Shaping an antibody against a DUF4262 protein

Our target is a DUF4262 domain-containing protein from Sphingomonas deserti: MKETFEKDGSGFTVFMGLDAAPSYLVTYGFFATYGLPEIIVFGDKFMLDTLLRLYNEMIDALENLISFRDDQHWPMKCDGHHVVGRFVEASNVTADRFGDAQFCHQLAGISKPIPAYQLFWPDENGRFPWERGCSEVCRSLQPLLSNRLYEVPTRRHSLRSRLEAIIETFRVRGPRR

We start from this antibody Fv, with its heavy chain (HC) and light chain (LC) each numbered sequentially: VH: EVQLVESGGGLIQPGGSLRLSCVVSGFTVSKNAMSWIRQAPGKGLEWVSVIFINGITLYADSVKGRFTISRDSSQNTLYLQMNSLRAEDTAVYYCARDKLGLDAWGQGTLVTVSS VL: DIQMTQSPSPLSASVGDRVTITCQASQDVFWAVNWYQQKPGKAPKLLIHDADKLEAGVPSRFSGSGSGTDFTFTISSLQPEDIATYYCQQSFGGRLTFGGGTKVEIK

In silico complex, binder last:
Amino acid sequence: MKETFEKDGSGFTVFMGLDAAPSYLVTYGFFATYGLPEIIVFGDKFMLDTLLRLYNEMIDALENLISFRDDQHWPMKCDGHHVVGRFVEASNVTADRFGDAQFCHQLAGISKPIPAYQLFWPDENGRFPWERGCSEVCRSLQPLLSNRLYEVPTRRHSLRSRLEAIIETFRVRGPRR
Amino acid sequence: EVQLVESGGGLIQPGGSLRLSCVVSGFTVSKNAMSWIRQAPGKGLEWVSVIFINGITLYADSVKGRFTISRDSSQNTLYLQMNSLRAEDTAVYYCARDKLGLDAWGQGTLVTVSS
Amino acid sequence: DIQMTQSPSPLSASVGDRVTITCQASQDVFWAVNWYQQKPGKAPKLLIHDADKLEAGVPSRFSGSGSGTDFTFTISSLQPEDIATYYCQQSFGGRLTFGGGTKVEIK
């Protein structure tokens, strides 16, 4: 990660959740290098190709003048419906998900909080996790990081679940065409 | 130490093309984000384009599709290819290093687009 | 694009006065706002980055504050050499946008 950040300026990591825990893609170096918020998008372990596609299509959209805003409809789609983005609430920018981005901020000498942005995909009927009638799978896989986090217990109650969790991690160079 | 020198400006007719160059010394052009900024006579600053370390480029809406930012690491030079020039493109063009702020600037090169 | 609305413009003040310039962003830009000074015939000079971080060699009478959408630039005691145009600039989202500028003049 440090070498990728110093060479390419950014990258991303995919964390594969165990069992029913969500998997996610999260960037690092996006703010330090580009002034972009760090990006996070969730799914399950079978959605790796989808998460990578959404990431790459977001980068294309940025080059085509799309801007980061709460409830921004992005041109990339799942099941014929737009992906929507929202800013991550500051209390949800935690080291367990954004630790690599925090480290990149330290390397760049940035002392300010990290801006972060979550991409959401809808269910097959175009409903998002905050909407009534959104499917159980769509809702359960996508934590609403735009809502204030009300202090999830860190490790003490979850030591066993953490020890049993398998997180598969890989590093990929930042967005490049 | 750090120095940026623009060149390639001049008088051109509408619809014409120019390529601006920015020769950089004191740092490596490809290891920094680099931007072009322009200023029409008597007007404010307008950002034009950026090229990031990894080669991603972004453009202001007013120049997208007409201007292309690029760089040559072997010559430590930043370029702006300007096509389909219009009267409203008349400005002094600055290159600048972009590191959470435009912390080093050239002195600018004047582009005049006049019929 | 993110619009930056800068005020006042222009501004006249006396030597020793406290000068305040404001910028408002059309959306949340967090803390990604920079301030520049430009004297006639010269390239702009970065004074403040990341809303409130003074660049090396910049006099301490200059300061910045703000976050979100509202930002303030202050000269605590205006000096004759501070006659210039000042620009705010947002750097959130990859595309940069400048405010319209504030020309500061001595009465």
């Amino acid at each position: 990660m440090k070498e990728t950040f110093e060479k390419d300026g950014s990258g991303f990591t995919v964390f594969m959740g165990l069992d029913a825990a969500p998997s996610y893609l999260v960037t690092y170096g996006f703010f330090a290098t580009y002034g972009l918020p760090e990006i996070i998008v969730f799914g399950d372990k079978f959605m790796l190709d989808t998460l990578l596609r959404l990431y790459n299509e977001m980068i294309d959209a940025l080059e085509n003048l799309i801007s980061f805003r709460d409830d921004q409809h992005w041109p990339m789609k799942c099941d014929g419906h737009h992906v929507v983005g929202r800013f991550v609430e500051a209390s949800n920018v935690t080291a367990d998900r954004f630790g690599d981005a925090q480290f990149c901020h330290q390397l760049a000498g940035i002392s300010k909080p990290i801006p972060a942005y979550q991409l959401f995909w809808p269910d097959e009927n175009g409903r998002f996790p905050w909407e009534r009638g959104c499917s159980e799978v769509c809702r359960s896989l996508q934590p609403l990081l735009s809502n204030r986090l009300y202090e999830v217990p860190t490790r003490r109650h979850s030591l066993r679940s953490r020890l049993e969790a398998i997180i598969e991690t890989f590093r990929v160079r930042g967005p490049r065409r | 130490e750090v120095q940026l020198v623009e060149s390639g400006g001049g008088l051109i007719q509408p619809g014409g093309s120019l390529r601006l160059s920015c020769v950089v010394s004191g740092f490596t052009v490809s290891k920094n984000a680099m931007s072009w900024i322009r200023q029409a006579p008597g007007k404010g600053l307008e950002w034009v384009s950026v090229i990031f370390i990894n080669g991603i480029t972004l453009y202001a809406d007013s120049v997208k599709g007409r201007f292309t930012i690029s760089r040559d690491s072997s010559q430590n030079t930043l370029y702006l290819q300007m096509n389909s020039l219009r009267a409203e493109d008349t400005a002094v063009y600055y290159c600048a290093r972009d590191k959470l702020g435009l912390d080093a600037w050239g002195q600018g090169t004047l582009v005049t687009v006049s019929s | 694009d993110i619009q930056m609305t800068q005020s006042p413009s222009p501004l006249s003040a006396s030597v020793g006065d406290r000068v305040t310039i404001t910028c408002q962003a059309s959306q949340d830009v967090f803390w990604a706002v920079n301030w520049y000074q430009q004297k006639p015939g010269k390239a702009p000079k970065l004074l403040i980055h990341d809303a409130d971080k003074l660049e090396a060699g910049v006099p301490s009478r200059f300061s910045g504050s703000g976050s979100g959408t509202d930002f303030t630039f202050t000269i605590s005691s205006l000096q004759p050499e501070d006659i210039a145009t000042y620009y705010c600039q947002q750097s959130f989202g990859g595309r940069l946008t400048f405010g319209g500028g504030t020309k500061v003049e001595i009465k």

Every structure and every change in binding here is a prediction, not a measurement.

We begin with LC G94W, in CDR-L3, where glycine only grazes the target's Tyr34, Gly35 and Leu36. The replacement is predicted to be helpful, and this candidate becomes the current lead. Tryptophan nestles against target Tyr34, Leu36 and Leu62, probably covering hydrophobic surface that glycine leaves bare. The antibody also shifts, bringing HC Asn54 against target Asp8.

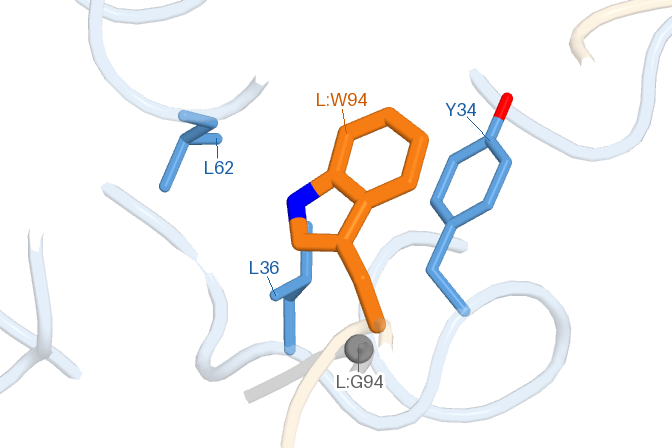
LC G94W beside target Tyr34, Leu36 and Leu62, with the old side chain gray, the new one orange and target residues blue. Each close-up shows one of several predicted models, with close polar atoms joined by dashes; some don't hold up in repeat predictions, and the text doesn't count them.

Now take LC F30G, in CDR-L1, where phenylalanine rests on the target's Phe87 and Pro115. By the model, this candidate is far less likely to bind. No reliable placement on the target emerges, which suggests that the ring is an anchor.

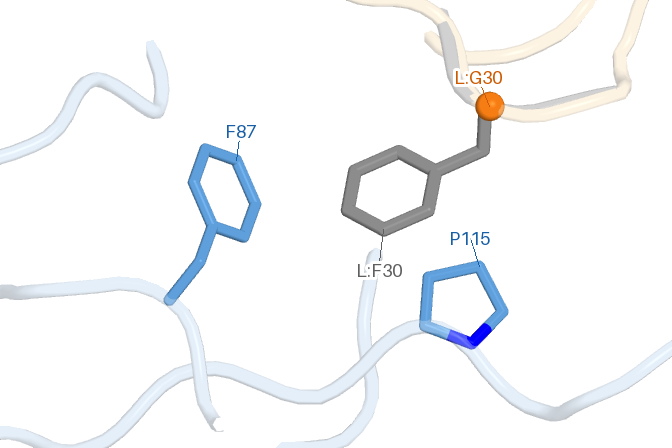
LC F30G overlaid on the lead's pose, with target Phe87 and Pro115.

LC K53R alters a CDR-L2 lysine that just brushes target Ser111 and Lys112. It is predicted to be harmless but no help, so we keep the current lead. Arginine hydrogen-bonds to Ser111 while holding a positive charge near Lys112, and the two effects may cancel.

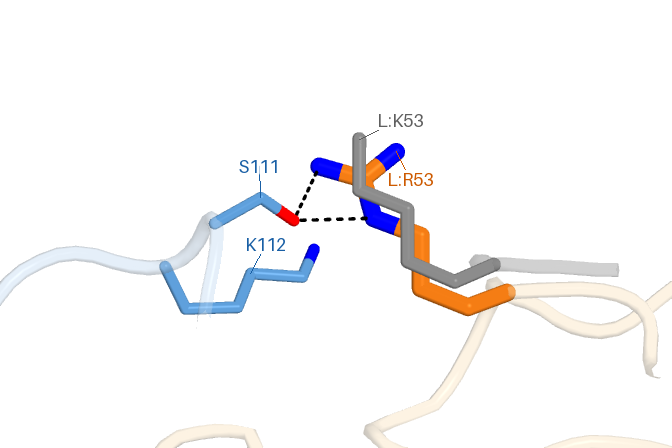
LC K53R with target Ser111 and Lys112.

In CDR-H2, HC N54L replaces an asparagine that lies against target Asp8 and hydrogen-bonds to target Tyr34. This is predicted to be very harmful, and the model finds no convincing arrangement for the complex. Leucine is similar in size but has no polar group, so the lost hydrogen bond is a likely cause.

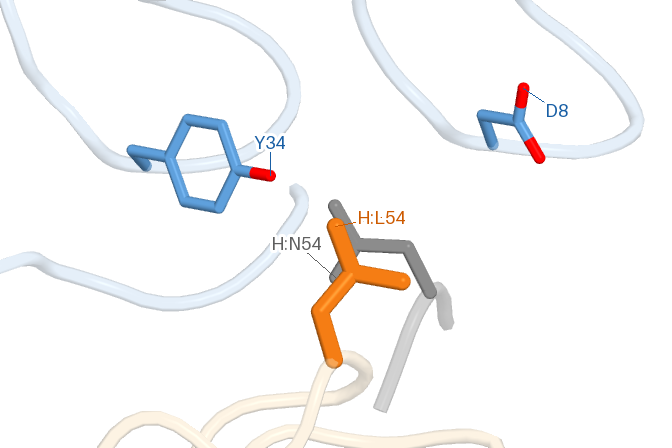
HC N54L with target Asp8 and Tyr34.

LC W31M takes us back to CDR-L1. Here tryptophan touches the target's Phe31, Ile110 and Lys112 and hydrogen-bonds to the backbone of its Pro113. The model makes binding much less likely, with no trustworthy pose. Methionine is hydrophobic too, but presumably cannot stand in for a broad ring with a hydrogen-bond donor.

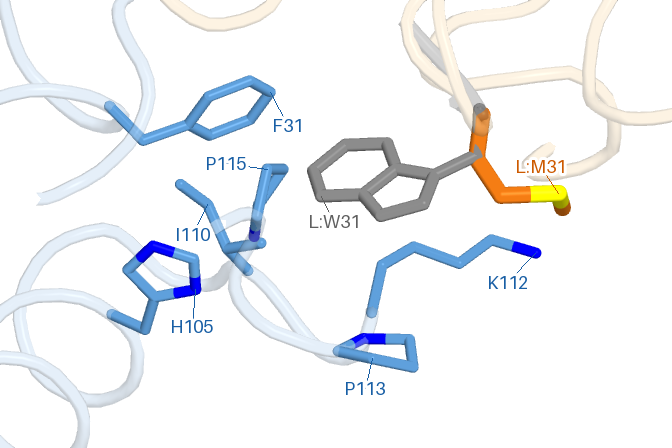
LC W31M overlaid on the lead's pose, with target Phe31, His105, Ile110, Lys112, Pro113 and Pro115.

With LC K53S we revisit the lysine skimming target Ser111 and Lys112. Predicted binding hardly moves, and the current lead stays. Serine only grazes Lys112. Since lysine, arginine and serine fare alike, this position seems to contribute little, whatever its charge.

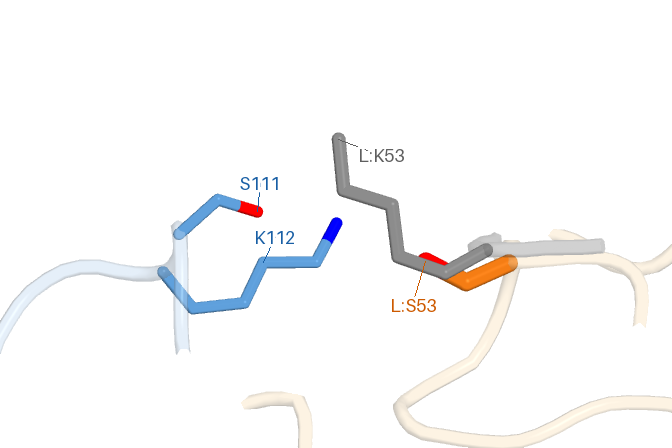
LC K53S with target Ser111 and Lys112.

HC D98G removes a CDR-H3 aspartate that has no lasting contact with the target. This candidate is more likely to bind, by the model, and takes over as the current lead. Glycine makes no contact either, but neighboring HC Lys99 now lies against target Tyr34 and hydrogen-bonds to its backbone, while HC Leu100 leaves target Ile110. Perhaps glycine lets the loop settle differently, or losing the negative charge frees the lysine.

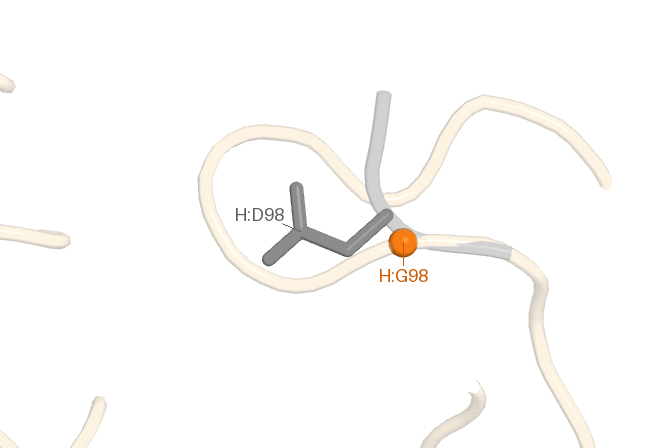
HC D98G, with no target residue near enough to draw.

In the same loop, HC L100Y enlarges a leucine that now sits on target Phe31 and Ala32. The prediction is that this is severely harmful. Tyrosine keeps those contacts, hydrogen-bonds to both backbones and reaches target Ile110, but HC Lys99 loses its hold on target Tyr34. The larger ring may gain its contacts by displacing more valuable ones.

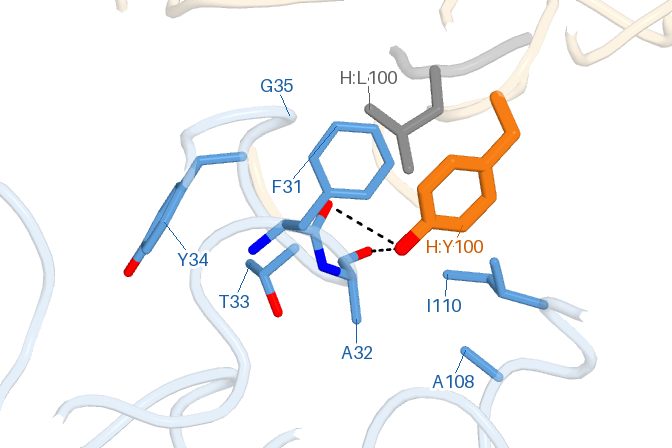
HC L100Y with target Phe31, Ala32, Thr33, Tyr34, Gly35, Ala108 and Ile110.

LC G93N adds a side chain in CDR-L3, where glycine makes a backbone-to-backbone hydrogen bond with target Gly35. The model finds this candidate less likely to bind. That bond survives, and LC Trp94 gains a backbone bond to target Tyr34, but HC Phe52 comes off target Thr33. A side chain at such a close approach may nudge the antibody out of position.

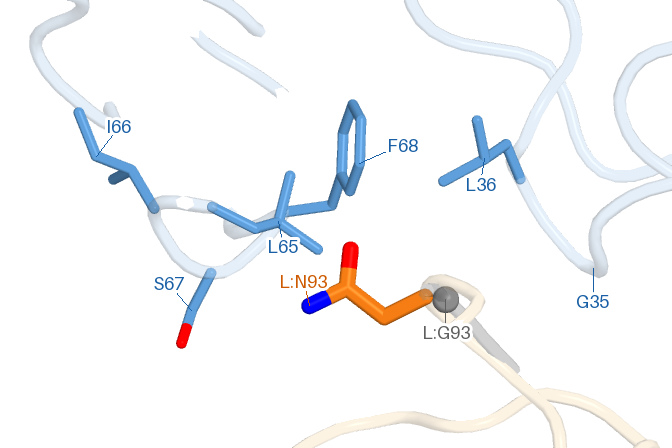
LC G93N with target Gly35, Leu36, Leu65, Ile66, Ser67 and Phe68.

Next is HC L58I, at a CDR-H2 leucine with no consistent target contact in the current lead. It is predicted to be helpful, and we carry it forward with LC G94W and HC D98G. Isoleucine makes no consistent contact either, so the contacts do not explain the gain.

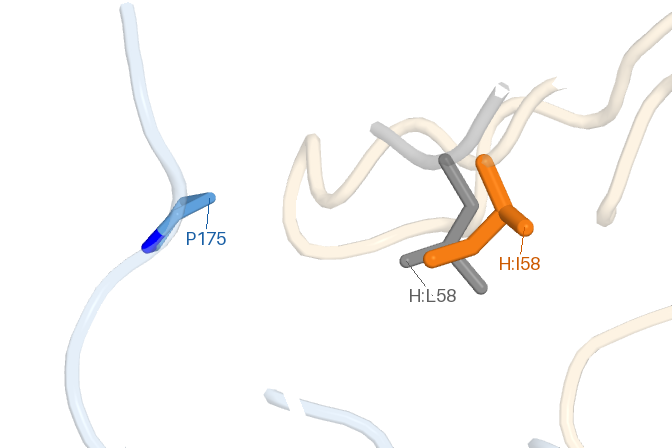
HC L58I with target Pro175.

LC W94R exchanges the tryptophan that covers target Tyr34, Leu36 and Leu62 and, by now, hydrogen-bonds to the Leu62 backbone. Binding becomes less likely, by the model. Arginine retains the leucine contacts and the hydrogen bond but misses Tyr34. Its long chain seems only a partial substitute for an aromatic face.

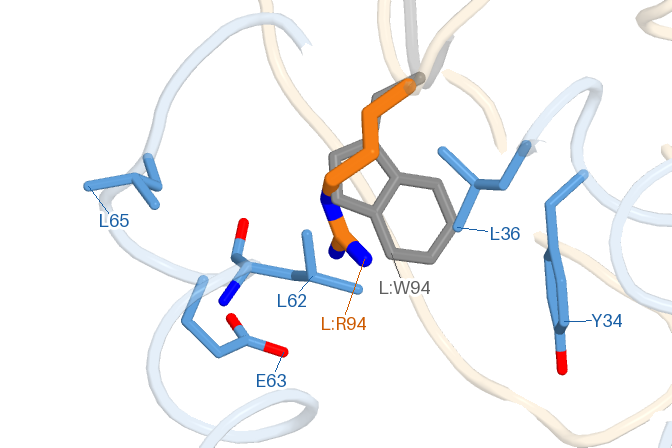
LC W94R with target Tyr34, Leu36, Leu62, Glu63 and Leu65.

LC W94G takes that same tryptophan off the target's tyrosine and leucines, restoring the original residue. This replacement is predicted to be very harmful. Glycine scarcely reaches the patch, and HC Asn54 and HC Lys99 lose their hydrogen bonds to the backbones of target Asp8 and Tyr34, respectively. The tryptophan thus appears to position the heavy chain as well.

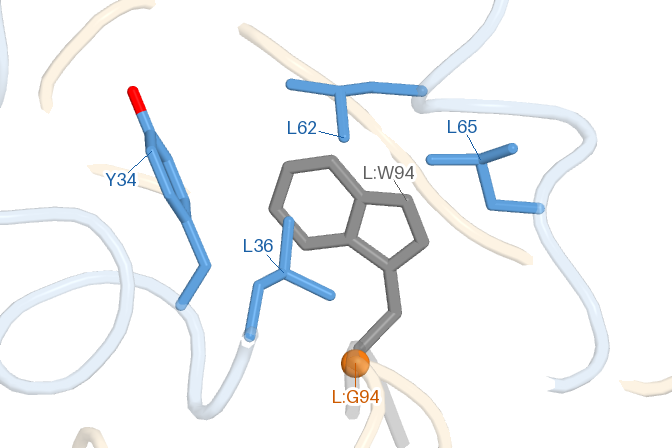
LC W94G with target Tyr34, Leu36, Leu62 and Leu65.

With LC F30L we return to the ring on target Phe87 and Pro115. The model predicts that the change is harmful. Leucine still meets Pro115 but loses Phe87, suggesting that hydrophobicity needs the ring's reach and shape to go with it.

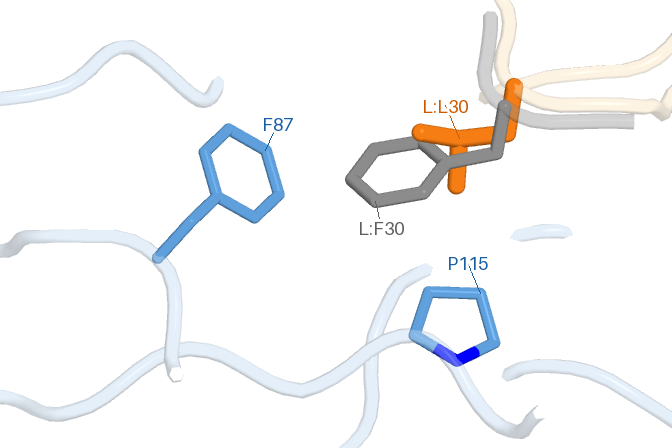
LC F30L with target Phe87 and Pro115.

HC G55A adds a methyl group in CDR-H2, where glycine has no stable contact with the target. It is predicted to be harmless, without benefit, and is not kept. Alanine also stays clear of the target, so there is probably little to gain or disturb.

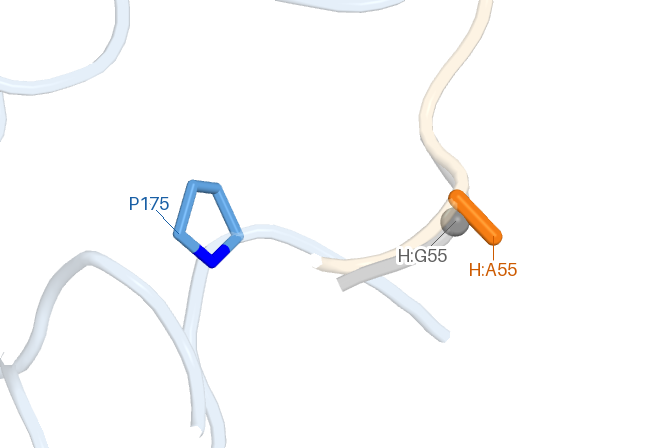
HC G55A with target Pro175.

LC R95P replaces a CDR-L3 arginine that no longer touches the target consistently. By the model, this candidate is less likely to bind. Proline and HC Trp47 both meet target Leu65, but HC Ile53 and HC Asn54 stop leaning on target Asp8, and HC Lys99 loses its bond to target Tyr34. Proline's rigid backbone may tilt the antibody away from these contacts.

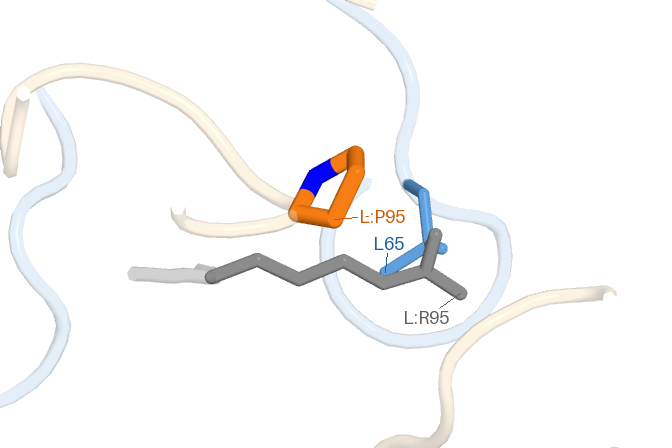
LC R95P with target Leu65.

In CDR-L1, LC Q27D changes a glutamine that lightly touches target Phe68 and Arg69. The predicted effect is neutral, leaving the current lead in place. Aspartate does form a salt bridge with Arg69, but at the rim of an interface such a pair may only repay the cost of shedding water.

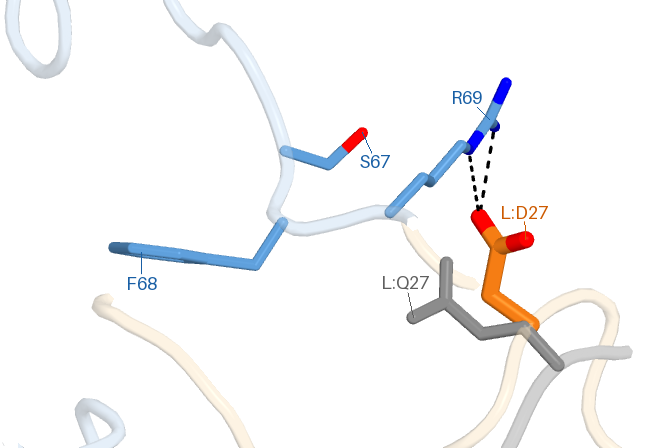
LC Q27D with target Ser67, Phe68 and Arg69.

LC F30T puts a small polar residue where phenylalanine spans target Phe87 and Pro115. This candidate is far less likely to bind, by the model. Like leucine, threonine keeps only Pro115, and its smaller hydrophobic surface may explain why it fares worse still.

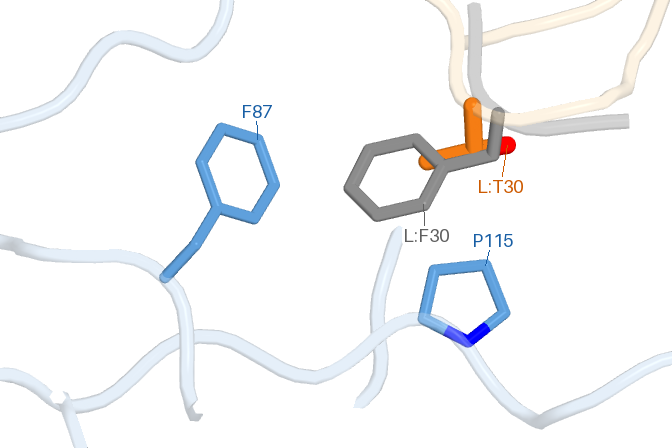
LC F30T with target Phe87 and Pro115.

The best design overall carries LC G94W + HC D98G + HC L58I. It has a confidently modelled interface and is predicted to be far more likely to bind than our starting antibody.

Here is its sequence: VH: EVQLVESGGGLIQPGGSLRLSCVVSGFTVSKNAMSWIRQAPGKGLEWVSVIFINGITIYADSVKGRFTISRDSSQNTLYLQMNSLRAEDTAVYYCARGKLGLDAWGQGTLVTVSS VL: DIQMTQSPSPLSASVGDRVTITCQASQDVFWAVNWYQQKPGKAPKLLIHDADKLEAGVPSRFSGSGSGTDFTFTISSLQPEDIATYYCQQSFGWRLTFGGGTKVEIK

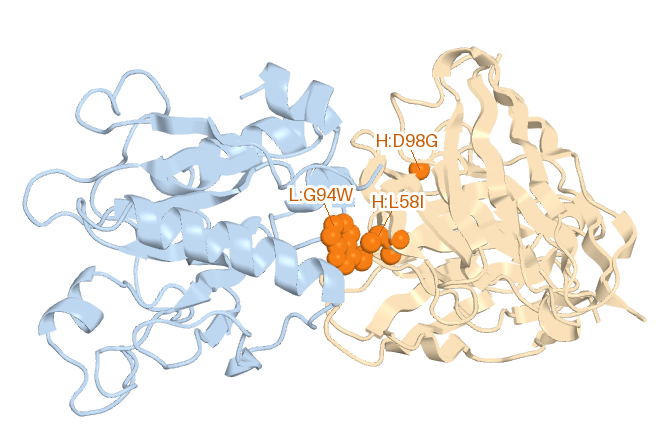
The whole final complex, with the target pale blue, the antibody pale orange and side chains that differ from the start as orange spheres.

So what does this target want? The predictions favor large aromatic side chains on the light chain: LC Phe30 on target Phe87 and Pro115, LC Trp31 among target Phe31, Ile110, Lys112 and Pro113, and LC Trp94 across target Tyr34, Leu36 and Leu62. LC Phe92 adds another ring and LC Asp52 pairs with target Lys112, though neither is tested here.

On the heavy chain, they favor polar HC Asn54 beside target Asp8 and Tyr34, and glycine at HC 98, which seems to let HC Lys99 reach that same tyrosine. They also prefer isoleucine to leucine at HC 58, for reasons that remain unclear.

The predictions argue against trimming the aromatic anchors, putting leucine at HC 54, enlarging LC Gly93 to asparagine or HC Leu100 to tyrosine, and placing proline at LC 95. Extra polar contacts at LC 27 and LC 53 bring no predicted gain. What they favor is keeping the rings in place and preserving the hold on target Tyr34.